Researcher: The target is a PilZ domain-containing protein, with this sequence: MKAGMSDHNKRDALRIPVKCKVKIRPLDYGPAYYGNCTDLSVSGLTVETNYVPRLDEKFDLFVMPPLDGAGPREPLAVRVKVVRCHQIEQGAIYELGLSILKVIR

The starting design is a 74-residue minibinder: EIEFIIRLRRIRRELEKEMAAEREFIRRLRERRRRARRRGEREEEAEAEEEIEEAERYLRRLKFIYSLVNMILQ

Structure prediction before any mutation:
Amino acid sequence: MKAGMSDHNKRDALRIPVKCKVKIRPLDYGPAYYGNCTDLSVSGLTVETNYVPRLDEKFDLFVMPPLDGAGPREPLAVRVKVVRCHQIEQGAIYELGLSILKVIR
Amino acid sequence: EIEFIIRLRRIRRELEKEMAAEREFIRRLRERRRRARRRGEREEEAEAEEEIEEAERYLRRLKFIYSLVNMILQ
Repeated sequence: MKAGMSDHNKRDALRIPVKCKVKIRPLDYGPAYYGNCTDLSVSGLTVETNYVPRLDEKFDLFVMPPLDGAGPREPLAVRVKVVRCHQIEQGAIYELGLSILKVIR
Repeated sequence: EIEFIIRLRRIRRELEKEMAAEREFIRRLRERRRRARRRGEREEEAEAEEEIEEAERYLRRLKFIYSLVNMILQ
């Protein structure tokens, strides 16, 4: 039976609004870009940024720890693919929908 | 802000339950793979292996979210 598969479908609806600073590292050795993660789920993240990627572009995304936290902390890292991109303000702020391809250590 | 923290703590508990359930699911799949291997059932073994790989990917994603929630709650 596929009870676990049914539970997996239900779990894909989990969405967590957050406010986390992120660093974008393009895979082509270009400069880093910065932004904010506003939503996350098991399958993806939403990021606001001035970086304008191509659709289907892959890059590394680092979710930064809060500056005022205690102790040493490493950023969390994932490799992602751009699945949507649209402008949310005149002047160059874009909302990126990113699917998670791989969790990086 | 207190409401946000309470919500994140609730989500963390749900993630803990989900991760435990996924670990148990993987344990059962590994048992199916072992049984198929002992019986020489190559198709059943391959099916279990594919399911294990998918479940392990899902568990890694859950762990990432759990780490991020913990990072925020610190």

How does it sit on the target?

Modeller: All structures and binding outcomes here are computed, not measured. The binder's second helix supplies most of the interface. Its Phe64, Ser67, Leu68 and Met71 gather around target Leu76 and nearby hydrophobic residues. Its Tyr58, Arg61 and Ile65 meet target Val42, while Ile72 reaches target Val18 and Cys20. On the first helix, Ile11 rests against target Ile16 and Phe25 against target Gly4, and Glu22 forms a hydrogen bond to target His8 and a salt bridge with target Arg11.

Researcher: Taking that as the baseline, what does valine in place of Ile65 do to the binder's affinity?

Modeller: Raises it, by prediction. Isoleucine touches target Leu40, Ser41 and Val42. Valine, one carbon smaller, keeps the two hydrophobic partners and gives up the serine, suggesting that a compact branched side chain fits more comfortably. This variant becomes the baseline.

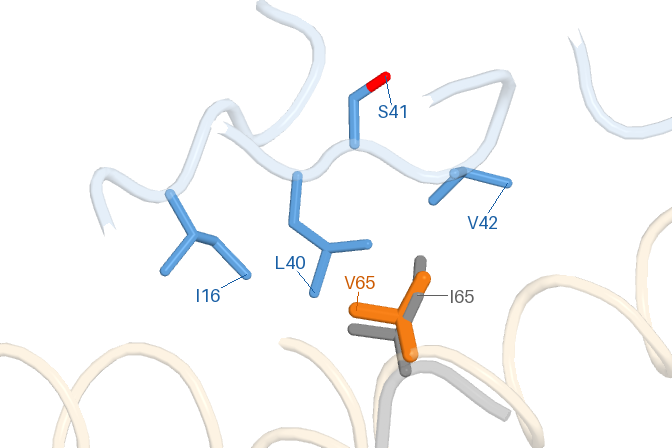
Valine in place of binder Ile65, with the old side chain gray, the new one orange, and target Ile16, Leu40, Ser41 and Val42 blue. The close-ups each come from a single predicted structure, whose polar contacts are dashed; the discussion ignores those that don't recur across predictions.

Researcher: Would tyrosine in place of both Glu51 and Phe64 be a gain or a loss for binding?

Modeller: A large predicted loss, so the baseline stays. Glu51 has no stable partner on the target, whereas Phe64 nestles among target Leu76, Val78, Ile100 and Val103. The variant cannot be placed reliably. Burying a hydroxyl in that nonpolar patch could be costly, though the two mutations aren't separated.

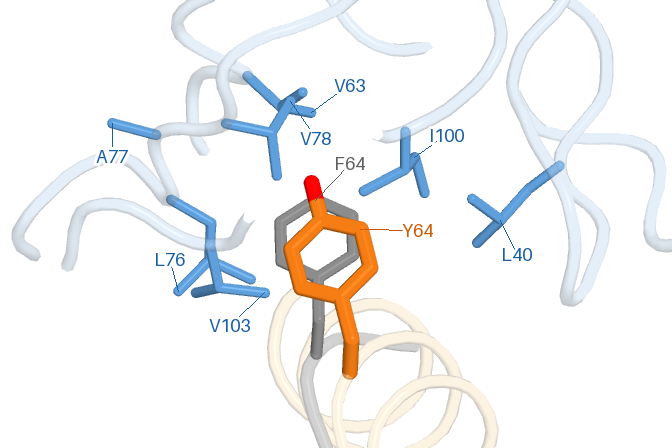
Tyrosine in place of binder Phe64, with target Leu76, Val78, Ile100 and Val103.

Researcher: Would a variant with leucine in place of Glu14 and tyrosine in place of Leu68 be a stronger or a weaker candidate?

Modeller: Weaker, the predictions suggest, and neither mutation is kept. Glu14 only grazes target Leu14, but Leu68 fits against target Leu40, Val63 and Leu76. A large ring with a polar tip may crowd that site. With two mutations and no dependable bound structure, that remains an inference.

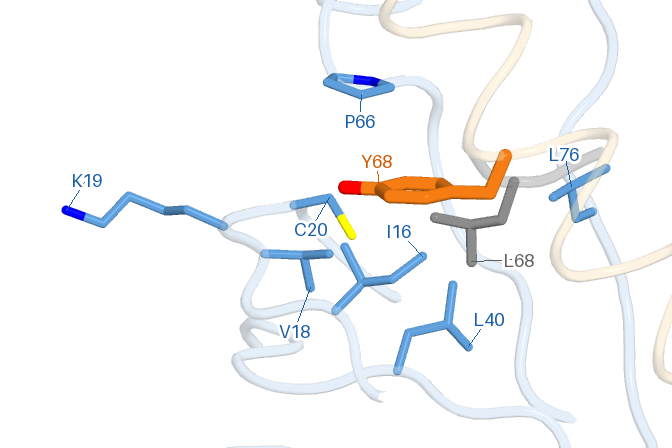
Tyrosine in place of binder Leu68, with target Val18, Cys20, Leu40 and Leu76.

Researcher: So if I introduce leucine in place of Phe4 and asparagine in place of Glu54, does binding go down?

Modeller: Yes, predicted binding drops, and the baseline stands. Phe4 brushes target Pro17 and Val18, and Glu54 lies against target Lys2. The variant's position is uncertain, so its contacts are unknown. Losing either the ring or a negative charge beside that lysine might contribute.

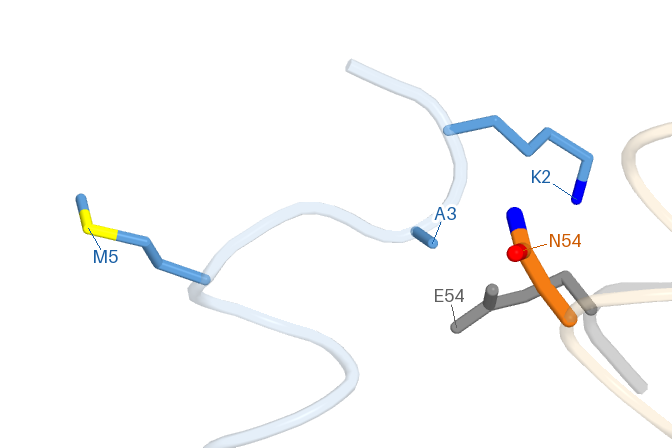
Asparagine in place of binder Glu54, with target Lys2, Ala3 and Met5.

Researcher: In your view, is leucine in place of both Phe25 and Val65 a gain or a loss?

Modeller: Seemingly a loss, as modelled, so both are dropped. In the baseline, Phe25 touches target Met5, and Val65 touches target Leu40 and Val42. No clear binding arrangement emerges for the variant. A snug site at binder position 65 would fit valine's advantage over isoleucine too, but the missing aromatic ring could also matter.

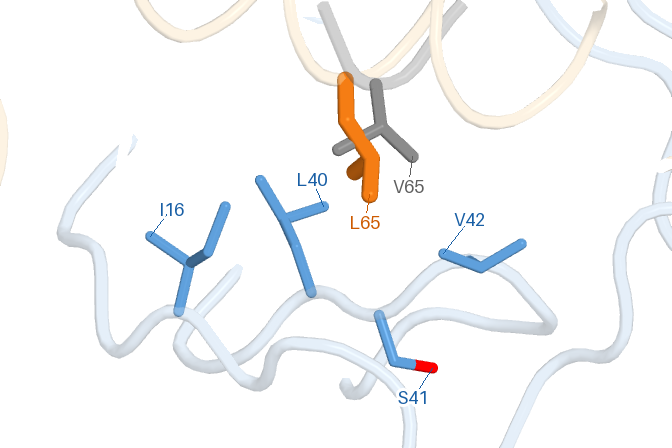
Leucine in place of binder Val65, with target Ile16, Leu40, Ser41 and Val42.

Researcher: How's binding affected by tyrosine in place of Phe4 and arginine in place of Glu14?

Modeller: Positively, and by a wide predicted margin. Two glancing contacts become substantial: Tyr4 hydrogen-bonds to the backbone of target Pro17, and Arg14 lies against target Leu14. Binder Glu22 also regains its hydrogen bond to target His8. Tyrosine offers a donor that phenylalanine lacks, and arginine's long stem can cover a leucine, so either could help. Both enter the baseline.

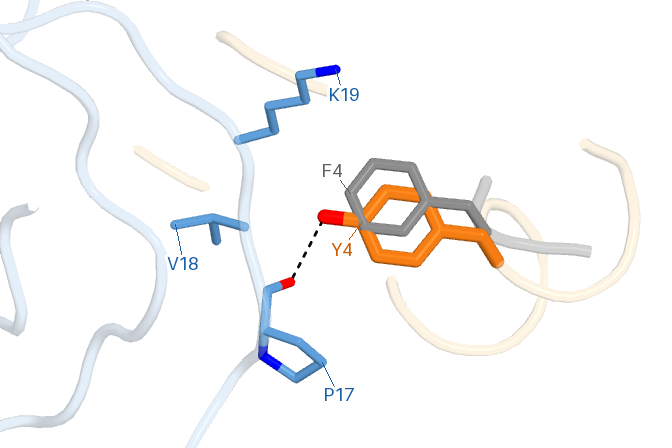
Tyrosine in place of binder Phe4, with target Pro17, Val18 and Lys19.

Researcher: What do tyrosine in place of Phe64 and lysine in place of Leu68 do to affinity?

Modeller: Lower it sharply, by prediction, leaving the baseline unchanged. Together Phe64 and Leu68 cover target Leu40, Val63, Leu76, Val78, Ile100 and Val103. The variant has no trustworthy placement. A hydroxyl and a charge would probably shed water there without finding polar partners, though I can't apportion the blame.

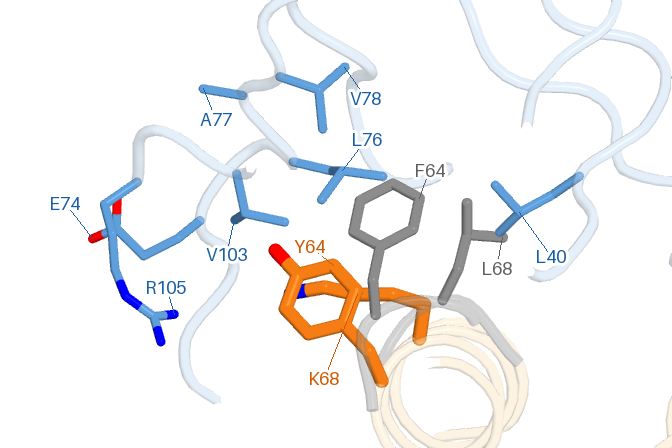
Tyrosine in place of binder Phe64 and lysine in place of binder Leu68, with target Leu40, Leu76, Val78 and Val103.

Researcher: Would aspartate in place of Arg60 be a gain or a loss?

Modeller: A computed gain, and it joins the baseline. Arginine hardly reaches target Val103, while aspartate settles against it. Binder Arg61 shifts its backbone hydrogen bond from target Ile100 to target Val42 and now leans on that isoleucine, and binder Arg7 meets target Pro17. Aspartate is no natural partner for valine, so the benefit may come from these surrounding adjustments.

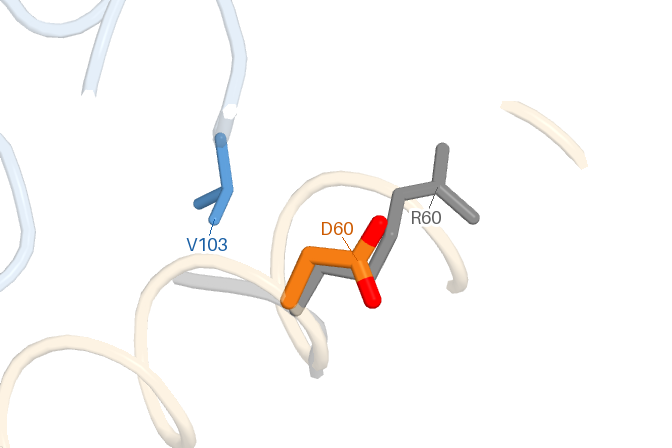
Aspartate in place of binder Arg60, with target Val103.

Researcher: Would tyrosine in place of Phe25 make a stronger or a weaker candidate?

Modeller: Neither; it is predicted to be about equivalent. Phenylalanine touches target Met5 and His8, and tyrosine retains only the histidine. The methionine contact appears to count for little. Phe25 stays.

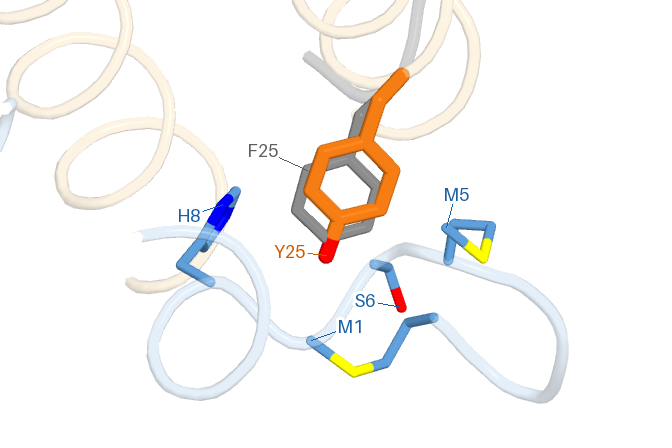
Tyrosine in place of binder Phe25, with target Met1, Met5, Ser6 and His8.

Researcher: If I introduce isoleucine in place of Leu68 and tryptophan in place of Met71, does binding go down?

Modeller: No, modelled binding goes up. Ile68 keeps leucine's partners, target Leu40, Val63 and Leu76. Trp71 keeps methionine's, target Pro65, Pro66 and Leu76, and adds target Val63 and Met64. Binder Phe64 also reaches target Val63, although binder Arg7 slips from target Pro17 and binder Ile72 from target Cys20. The broad indole plausibly suits this proline-rich surface, but its effect isn't isolated. Both mutations carry forward.

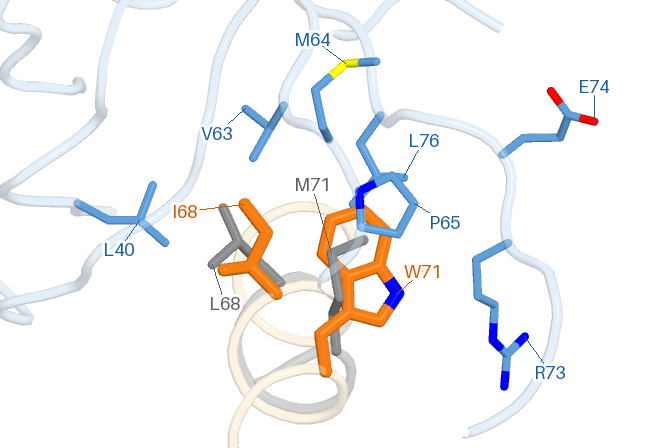
Tryptophan in place of binder Met71 and isoleucine in place of binder Leu68, with target Leu40, Val63, Met64, Pro65 and Leu76.

Researcher: Do you see valine in place of Arg28 as a gain or a loss?

Modeller: Seemingly a wash, going by the predictions. Neither side chain makes lasting contact with the target from this spot on the first helix, which probably explains the indifference. The baseline keeps Arg28.

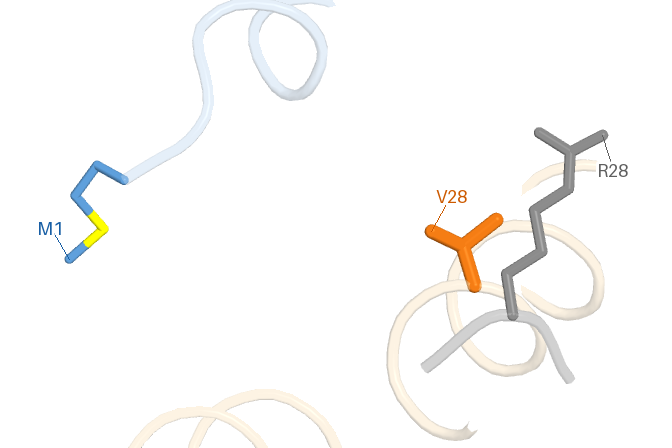
Valine in place of binder Arg28, with target Met1.

Researcher: How's binding affected by serine in place of Leu29?

Modeller: It isn't, really, as computed. Neither leucine nor serine engages the target steadily. Binder Phe25 loses touch with target His8, apparently at little cost. Leu29 remains.

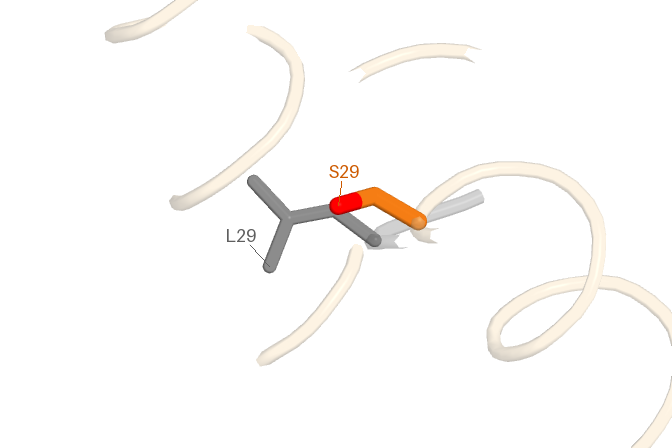
Serine in place of binder Leu29, with no target residue near enough to show.

Researcher: What do leucine in place of Tyr4 and tyrosine in place of Val69 do to affinity?

Modeller: Lower it greatly, by prediction, so neither is adopted. Leu4 cannot make tyrosine's hydrogen bond to target Pro17 and only skims that residue. Tyr69 presses against target Ile16 and Leu40, where valine just grazes the former. Binder Glu22 and Phe25 both lose target His8. The missing hydrogen bonds may be responsible, or the bulky ring may wedge the first helix away. Added contact at one position need not improve the whole.

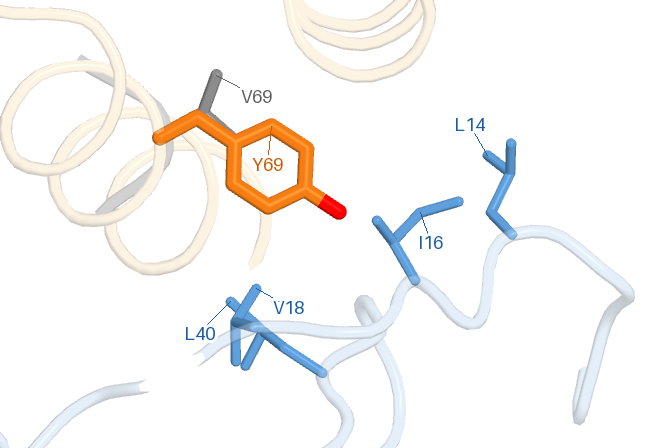
Tyrosine in place of binder Val69, with target Leu14, Ile16, Val18 and Leu40.

Researcher: Would leucine in place of Ile72 be a gain or a loss?

Modeller: Neither one, as modelled. Both isomers rest on target Val18, so the branching seems unimportant. A new hydrogen bond between binder Gln74 and target Arg73 brings no evident benefit, and Ile72 is retained.

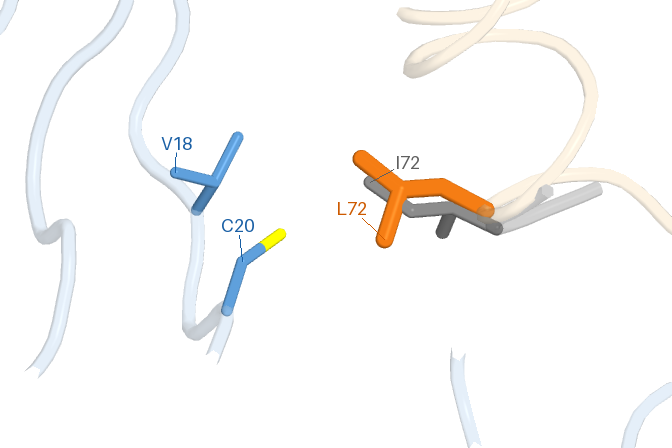
Leucine in place of binder Ile72, with target Val18 and Cys20.

Researcher: Would a variant with phenylalanine in place of Arg7 and glutamate in place of Arg35 be stronger or weaker?

Modeller: Neither; its expected binding is much the same. Phe7 lies against target Pro17, which arginine scarcely reaches, and binder position 35 has no consistent contact either way. Aromatic rings often pair well with proline, so the contacts don't explain the lack of gain. The baseline holds.

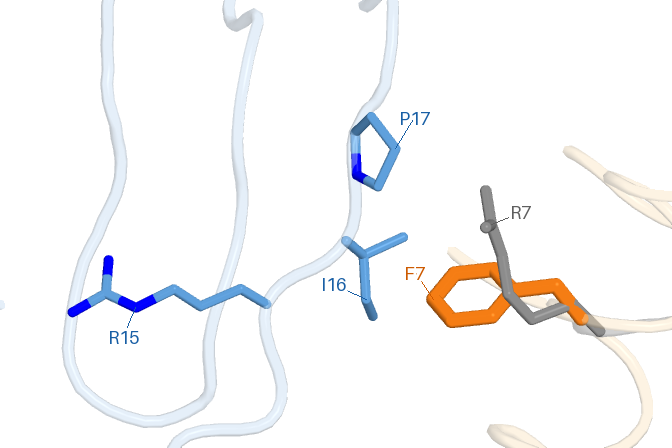
Phenylalanine in place of binder Arg7, with target Arg15, Ile16 and Pro17.

Researcher: So if I put glutamine in place of Ser67, does binding go down?

Modeller: No, it is predicted to hold steady. Both polar side chains touch target Leu76, and the longer one finds no extra partner. Binder Phe25 again parts from target His8 without clear consequence. Ser67 stays.

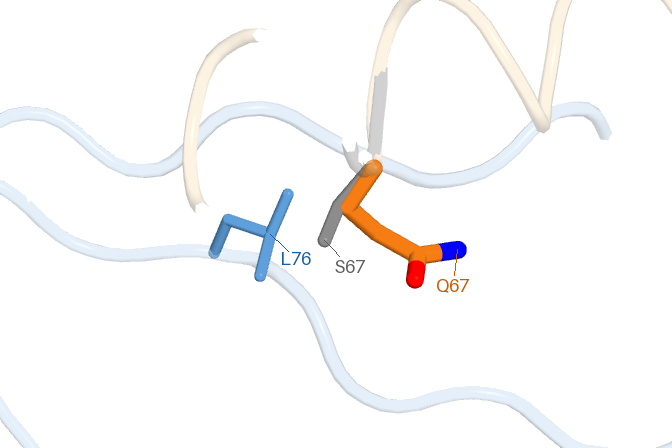
Glutamine in place of binder Ser67, with target Leu76.

Researcher: Is asparagine in place of Arg61 a gain or a loss, in your view?

Modeller: Seemingly neither, by prediction. Asparagine preserves both the contact with target Val42 and the hydrogen bond to its backbone, suggesting that a donor suffices without the charge. It gives up target Ile100, and binder Glu22 loses its bond to target His8. The baseline keeps Arg61.

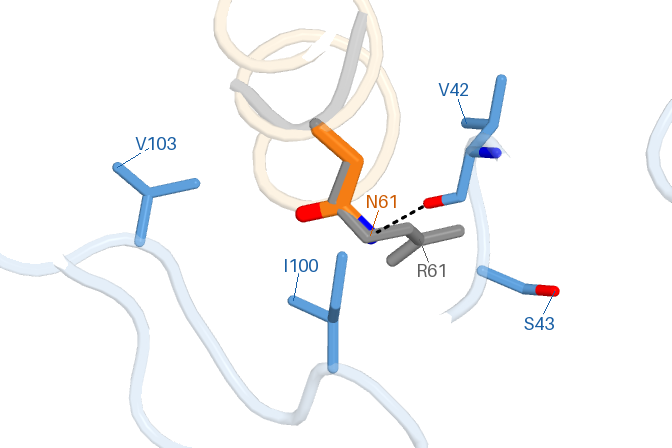
Asparagine in place of binder Arg61, with target Val42, Ser43, Ile100 and Val103.

Researcher: On the present baseline, how's binding affected by tyrosine in place of Phe25?

Modeller: Hardly at all, as computed. The ring trades target His8 for target Ala3. Its shifting partners suggest a loose association with the target's N-terminal stretch, and the mutation isn't kept.

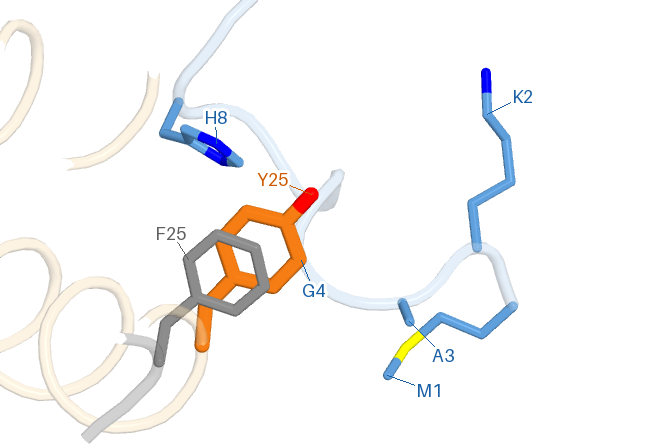
Tyrosine in place of binder Phe25, with target Ala3, Gly4 and His8.

Researcher: Which design comes out best overall?

Modeller: The one carrying Tyr4, Arg14, Asp60, Val65, Ile68 and Trp71. It is predicted to bind far better than the starting design, with a confidently modelled interface. Its sequence is: EIEYIIRLRRIRRRLEKEMAAEREFIRRLRERRRRARRRGEREEEAEAEEEIEEAERYLDRLKFVYSIVNWILQ

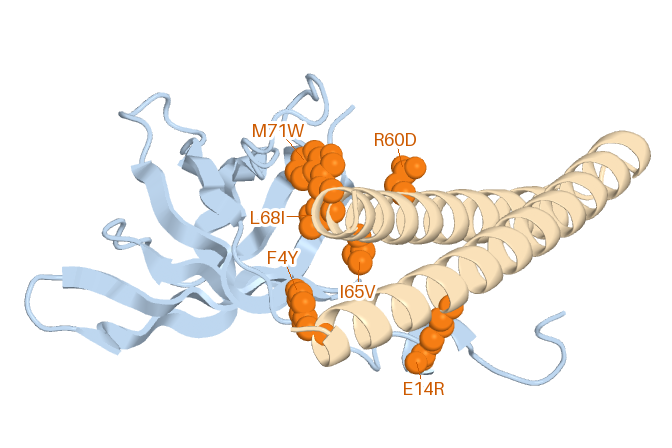
The whole final complex, with the target pale blue, the binder pale orange, and side chains that differ from the start as orange spheres.

Researcher: What does this target want from a binder?

Modeller: The predictions favor a closely fitted hydrophobic face on the second helix. That means phenylalanine at binder position 64 against target Leu76, Val78 and Ile100, compact valine at 65 against target Leu40 and Val42, and an aliphatic residue at 68. Isoleucine there does well together with tryptophan at 71, which spans target Val63 to Pro66. Either isoleucine or leucine serves at binder position 72.

Around that core, they favor aspartate at 60, a donor at 61 for the backbone of target Val42, and the pairing of tyrosine at 4 with arginine at 14, which meet target Pro17 and Leu14 respectively.

They argue against polar or charged groups at binder positions 64 and 68, extra bulk at 65 and 69, and leucine at 4, although most of those warnings rest on paired mutations. Changes at binder positions 28, 29 and 35, outside the interface, are expected to offer little.